Side-chain swaps in a minibinder against a Streptomyces STAS domain protein

The surface this binder covers is largely a run of β-strands, with small hydrophobic side chains lying among charged ones, plus parts of neighbouring helices. It belongs to a STAS domain-containing protein from Streptomyces. All structures and binding outcomes here come from computation, and none has been measured.

Target sequence: MAFDISLGINGSTTVVRLEGELNDREVQSLRRVVDQAVAQGPRRLVVDVHALDALVPAGLRCLAFAQQHLPATSHIVIEGASPVLHDRLRLAGLDRSMTIVVRDEQLVGV

Starting binder, 91 residues: MEIEEKLKKMDIAEQVKYINELYNSGREFDDDELRVLTSDASYAAYQLRDSKDPQDIENQKIAKKAAKFFAKGFGKALKKVYKEMGWLKIN

This is the structural model for those sequences.
């Protein structure tokens, strides 16, 4: 499965869209895009994961690193999380500081 | 904002009560309010997930219901933002 990253900007919202499988080879690309997104100084950084099939632990750490580099007035949203990714974010303790929106079908509950 | 500042001063039980009041209020919420309510309702439900205390069990059910409601609203708000974005593909 190919891996693609897209960066979108709308005002104070920056979106990083992840598609495919993020394996260890793609971690540096993810890190560079996350650094670019944080440099935009967004009030809201959305990581759109609706089309993300897999994310290795190093990729999860890139997201945690982004959180550490945003000011307290900014926030990260993980949008379109699979149940598996949601559980991994919770186990890593990231659910306290990030807003996680699970995938439809029906945004079934946490 | 006001909702976020109030929630920071509350314990879990107080947070669930306040979130439930907002859930039942019928008011509309902006994007930032929806984000905070989604996050804090989900957090409360998760923190209470293993308790056998009857009050915590009830609070967990309330928090889960509120979390689903606010998450749905927040997701809709985000979709509107996506429609107006310019995208650059980066590999």
């Amino acid at each position: 499965m190919a891996f693609d990253i897209s960066l979108g900007i709308n005002g104070s919202t920056t979106v990083v869209r992840l598609e495919g499988e993020l394996n260890d080879r793609e971690v540096q690309s993810l890190r560079r895009v996350v650094d670019q997104a944080v440099a935009q100084g967004p009030r809201r950084l959305v990581v759109d994961v609706h089309a993300l099939d897999a994310l290795v632990p190093a990729g999860l750490r890139c997201l945690a690193f982004a959180q550490q580099h945003l000011p307290a007035t900014s926030h990260i949203v993980i949008e379109g999380a699979s149940p598996v990714l949601h559980d991994r974010l919770r186990l890593a303790g990231l659910d306290r500081s990030m807003t996680i929106v699970v995938r439809d079908e029906q945004l079934v509950g946490v | 904002m006001e909702i976020e500042e109030k929630l920071k001063k509350m314990d879990i039980a107080e947070q669930v009560k306040y979130i439930n009041e907002l859930y039942n209020s019928g008011r509309e919420f902006d994007d930032d309010e929806l984000r905070v309510l989604t996050s804090d309702a989900s957090y409360a439900a998760y923190q209470l997930r293993d308790s056998k205390d009857p009050q915590d069990i009830e609070n967990q059910k309330i928090a889960k219901k509120a979390a689903k409601f606010f998450a749905k609203g927040f997701g809709k708000a985000l979709k509107k933002v996506y429609k107006e974005m310019g995208w650059l593909k980066i590999n």

Each step makes one or more swaps in the reference, meaning the best binder so far. Swaps carry forward only when a variant becomes the new reference.

Q: In step 1, how does Phe74→Pro/Leu88→Pro rate as a change to binding?

A: Very harmful, by prediction, with no reliable bound arrangement. In the binder, Phe74 of helix 4 rests on target Val77 and Val101, and Leu88 of the tail pairs its backbone with target Leu7. Proline lacks a backbone NH and could disrupt either helix or pairing, so neither swap can be singled out.

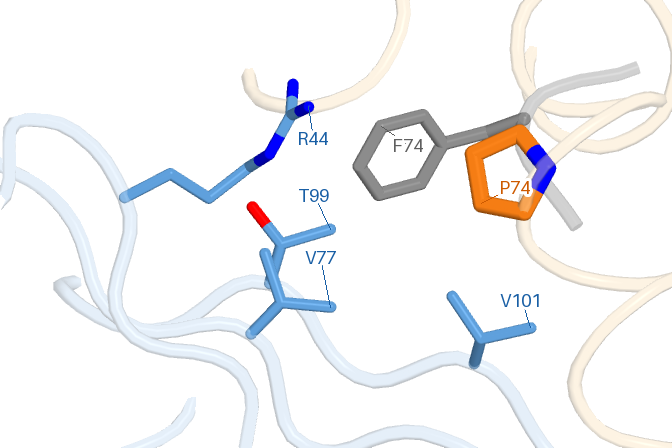
Phe74→Pro laid onto the reference pose near target Val77 and Val101, with the old side chain gray, the new one orange and target residues blue. These views use one predicted model apiece and draw its polar contacts as dashes; the description keeps to bonds found in a majority of the models.

Q: Where should step 2, Asp32→Leu, rank against the reference?

A: Far below it in predicted binding, with no dependable placement. Binder Asp32, in helix 3, only grazes target Arg43, Arg44 and His75. Direct contacts explain little, though a negative charge may matter beside those arginines.

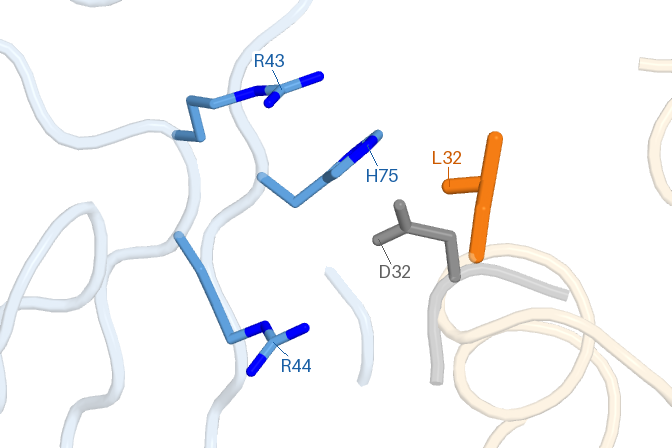
Asp32→Leu beside target Arg43, Arg44 and His75.

Q: What is the binding consequence of step 3, Lys68→Ser?

A: Essentially unaltered binding is predicted. This helix 4 lysine merely brushes target Leu107, so little seems lost when serine makes no lasting contact.

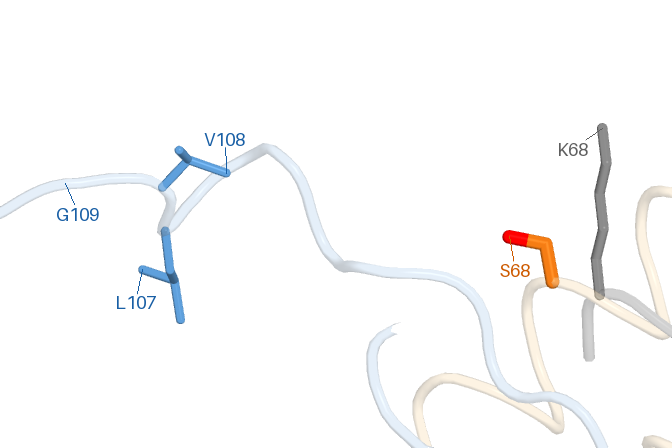
Lys68→Ser near target Leu107, Val108 and Gly109.

Q: How does step 4, Leu78→Phe, rate?

A: Strongly harmful, the prediction says, and the binder's position becomes uncertain. Leu78 in its helix 4 lies against target Glu79, where a larger, rigid ring may not fit.

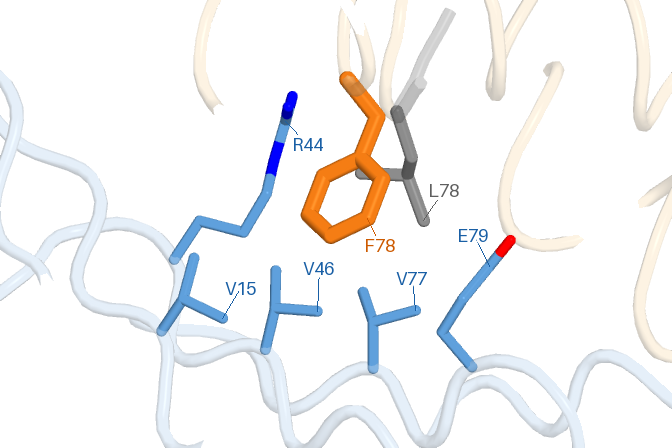
Leu78→Phe among target Val46, Val77 and Glu79.

Q: Where does step 5, Ile90→Tyr, rank?

A: Level with the reference, as modelled. Tyrosine keeps the tail's backbone bond to target Ile5 and its packing on Ile5, Leu7 and Val33. It adds a hydrogen bond to target Gln36, while binder Lys89 loses packing against target Asp4.

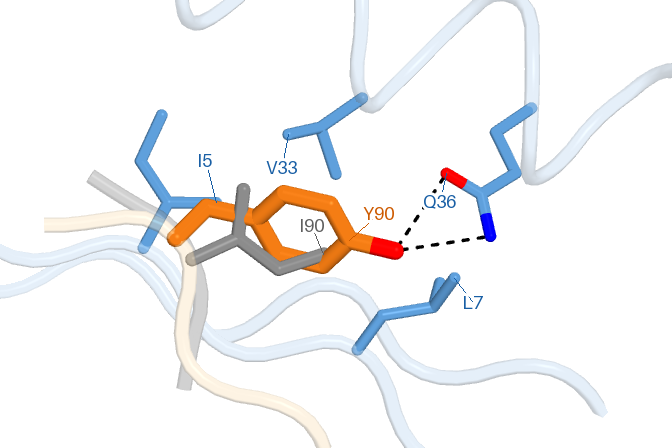
Ile90→Tyr with target Ile5, Leu7, Val33 and Gln36.

Q: What does step 6, Gly86→His, mean for binding?

A: No real change is expected. The tail glycine skims target Leu7, Gly8 and Ile9. Histidine gains a backbone hydrogen bond with that isoleucine, to no evident advantage.

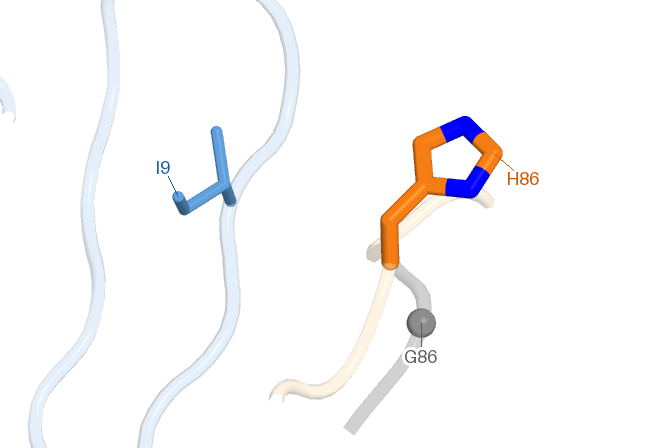
Gly86→His next to target Ile9.

Q: How does step 7, Arg35→Ile/Trp87→Phe, rate?

A: Beneficial, by prediction, and it becomes the reference. In helix 3, Arg35 hydrogen-bonds to target His75 and leans on Thr99, whereas isoleucine just reaches target Thr13 and Arg44. In the tail, phenylalanine covers the same target residues as tryptophan: Ser6, Leu7, Gly8, Val15 and Arg17.

The binder also shifts. Its Glu4 forms salt bridges with target Arg43 and Arg44, its Asp31 loses a bridge to the latter, and its Tyr43 and Tyr46 leave target Arg96 and Arg90. Either swap, or both, could underlie the gain.

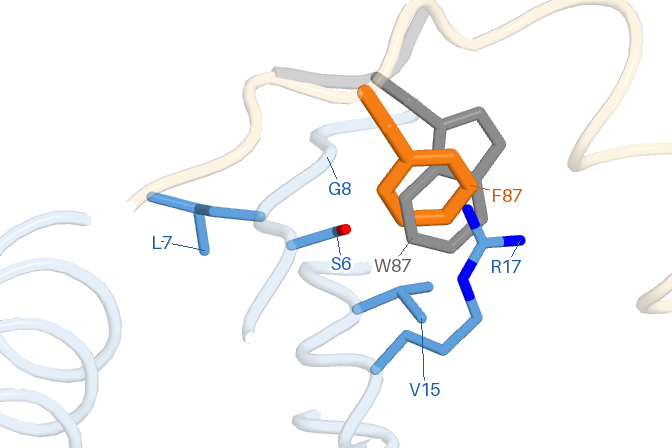
Trp87→Phe against target Ser6, Leu7, Gly8, Val15 and Arg17.

Q: Where does step 8, Met85→Phe, rank?

A: Far below the reference, with no convincing complex predicted. The tail methionine lies across target Gly8, Ile9, Asn10 and Val15. Its flexible chain probably follows that surface in a way a ring cannot.

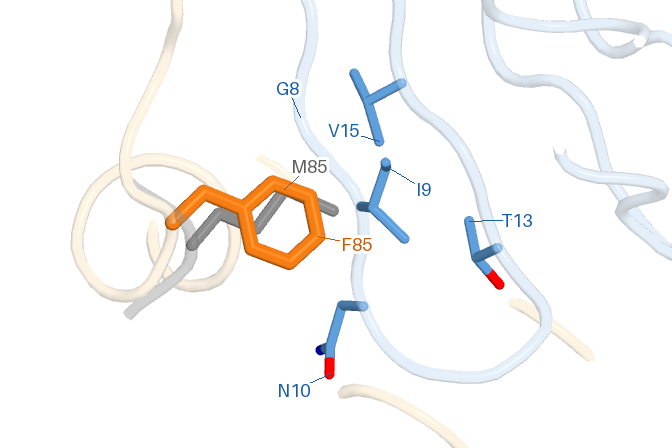
Met85→Phe over target Gly8, Ile9, Asn10 and Val15.

Q: What follows for binding from step 9, Gly75→Lys?

A: Greatly enhanced binding is predicted, making this the reference. The helix 4 glycine hardly meets the target. Lysine forms salt bridges with target Glu79 and Asp104, lies along Val101 and hydrogen-bonds to the Val102 backbone, so both reach and charge plausibly help. The binder shifts again, its Asp32 replacing its Glu4 as partner to target Arg43 and Arg44.

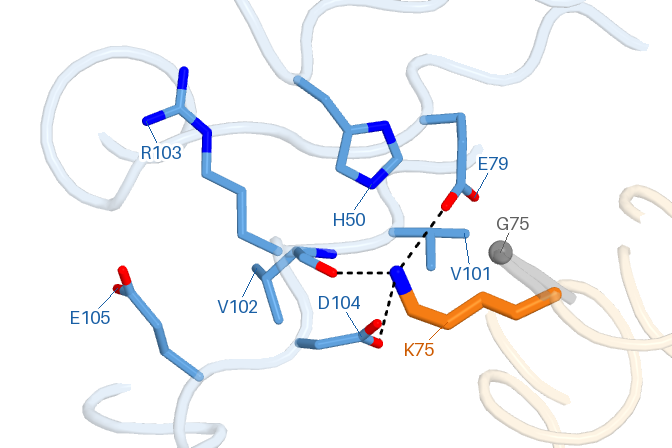
Gly75→Lys with target Glu79, Val101, Val102 and Asp104.

Q: How does step 10, Ser39→Arg, rate?

A: Highly beneficial, as computed, and the swap is kept. From helix 3, serine touches only target Thr99, while arginine extends along Arg96, Ser97, Met98 and Thr99. Binder Ile35 gains a backbone hydrogen bond to target Thr99, and binder Tyr43 meets target Asp95. The new arginine shows no salt bridge, which suggests that broader packing contributes.

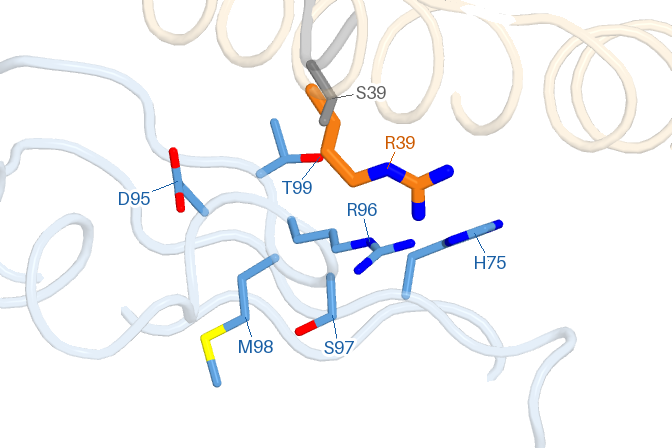
Ser39→Arg along target Arg96, Ser97, Met98 and Thr99.

Q: Where does step 11, Glu84→Lys, rank?

A: Level with the reference in predicted binding. At the end of helix 4, either residue scarcely reaches target Asn10, which may be why reversing the charge matters little.

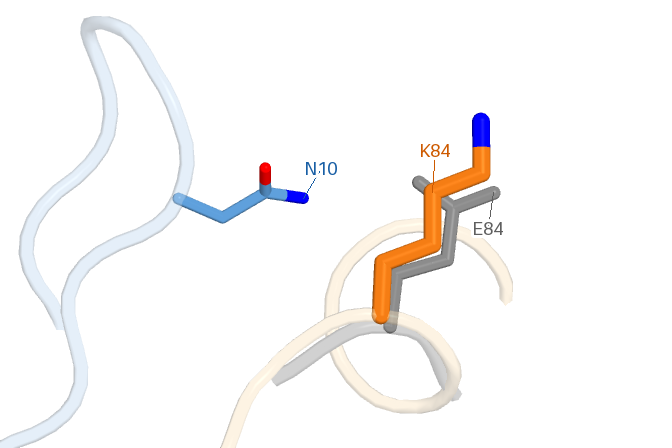
Glu84→Lys near target Asn10.

Q: What is the binding consequence of step 12, Met85→Trp/Leu88→Lys?

A: Reduced binding is predicted. Tryptophan keeps target Asn10 and Val15 but gives up Gly8 and Ile9, and binder Val81 loses its backbone bond to target Asn10 and its contact with Thr13. Lysine preserves the backbone pairing with target Leu7. A poorly fitting ring would agree with step 8, although the two swaps are not separated here.

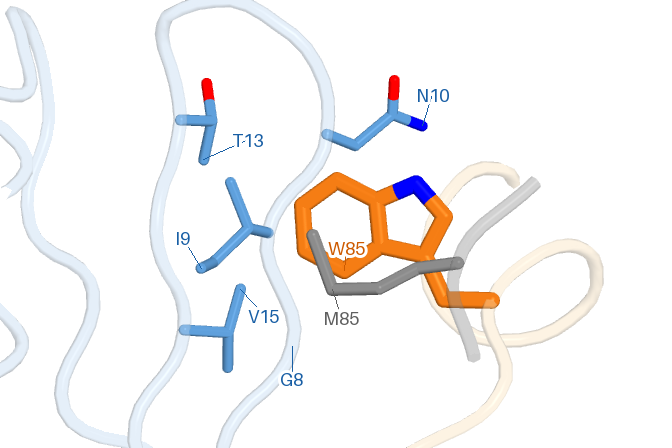
Met85→Trp beside target Gly8, Ile9, Asn10 and Val15.

Q: How does step 13, Phe74→Tyr, rate?

A: Most likely neutral, by prediction. Both rings sit on target Val77. The added hydroxyl finds no target partner, and binder Tyr82 loses a hydrogen bond to target Asp48 without apparent cost.

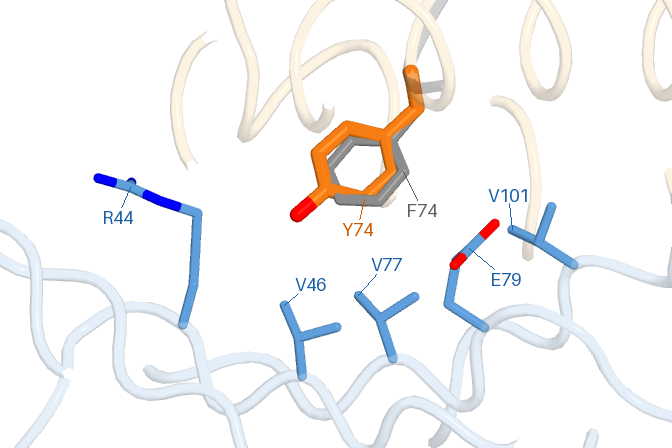
Phe74→Tyr with target Val46, Val77 and Val101.

Q: Where does step 14, Thr38→Asn/Lys68→Ile, rank?

A: About even with the reference, as modelled. Asparagine in helix 3 touches target Thr99 just as threonine does. Isoleucine meets target Leu107, as do binder Ala71, Lys72 and Lys75. That leucine lies near the chain's end and may be too mobile to offer much grip.

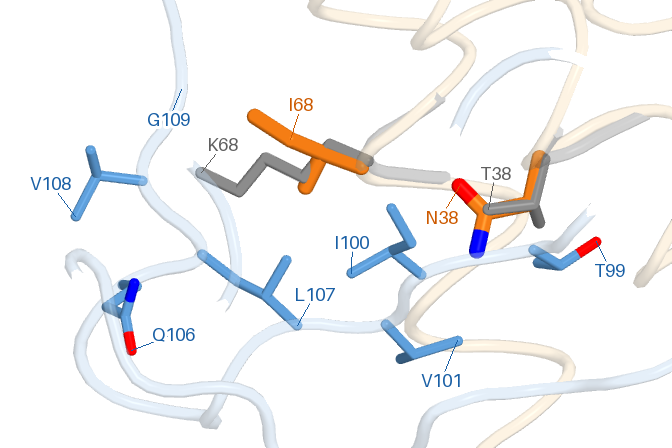
Thr38→Asn/Lys68→Ile near target Thr99 and Leu107.

Q: What does step 15, Lys89→Leu, mean for binding?

A: Binding is expected to stay much the same. Leucine still touches target Asp4 but forfeits the salt bridge, and binder Asn91 stops packing against target Ile5. Such a bridge may be worth little if water competes for its charges.

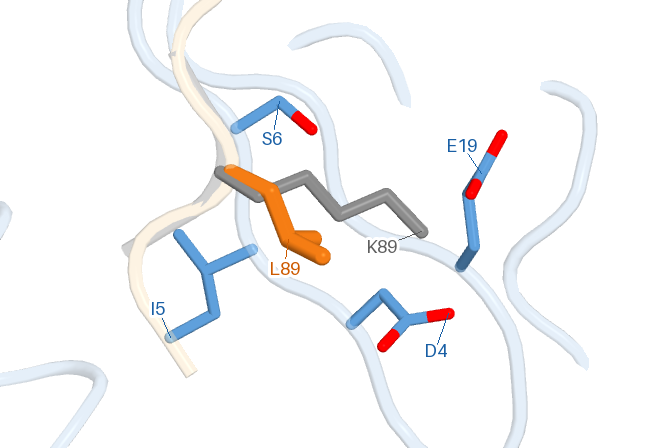
Lys89→Leu beside target Asp4 and Ile5.

Q: How does step 16, Arg39→Met/Lys75→Ile, rate?

A: Harmful, according to the prediction. Methionine keeps target Ser97, Met98 and Thr99 but misses Arg96. Isoleucine keeps target Val101 and adds Leu107, yet cannot supply lysine's hydrogen bond to Val102. Binder Val81 and Tyr82 also lose contacts, though binder Glu84 gains a bond to target Asn10. Long side chains with charged tips seem preferable, but each swap's share is unknown.

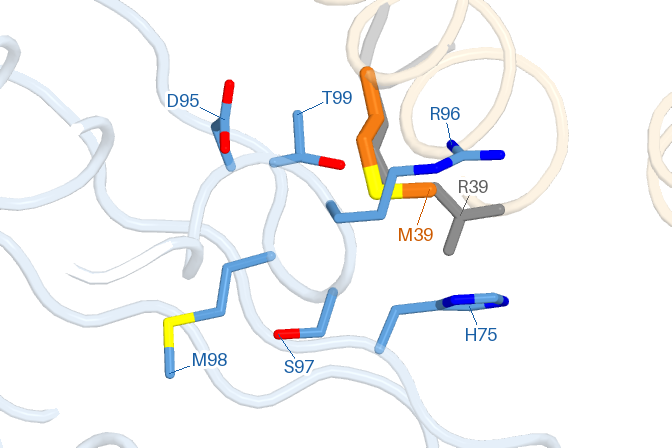
Arg39→Met along target Arg96, Ser97, Met98 and Thr99.

The best design overall is the step 10 variant, carrying Arg35→Ile/Ser39→Arg/Gly75→Lys/Trp87→Phe. Its predicted binding is far better than that of the start, and its interface is modelled with confidence.

Final binder: MEIEEKLKKMDIAEQVKYINELYNSGREFDDDELIVLTRDASYAAYQLRDSKDPQDIENQKIAKKAAKFFAKGFKKALKKVYKEMGFLKIN

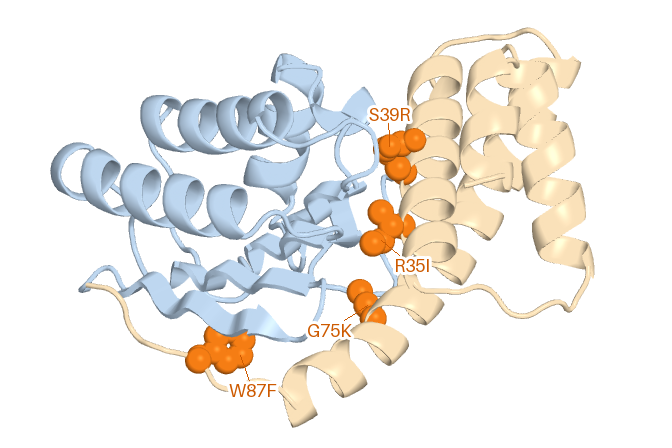
The final complex, with the target pale blue, the binder pale orange and side chains that differ from the start as orange spheres.

The predictions favor a binder that lays two helices on this target and pairs a tail with its first strand. The clearest gains come from long, positively charged side chains: binder Arg39 along target Arg96 to Thr99, and binder Lys75 at target Val101 and Val102. The lysine's salt bridges are absent from the final model, while its packing on Val101 and its bond to the backbone persist. Binder position 32 appears to need an acid facing target Arg43 and Arg44.

Hydrophobic contact comes from binder Ile35 and a ring at position 74 on target Val77, binder Leu78 on target Val46, and binder Tyr82, Met85 and Phe87 around target Val15. Tail positions 88 and 90 pair through their backbones with target Leu7 and Ile5. Binder positions 38, 68, 84, 86, 89 and 90 tolerate the alternatives tried.

The predictions argue against rings at binder positions 78 and 85, leucine at 32, prolines together at 74 and 88, and hydrophobic replacements together at 39 and 75.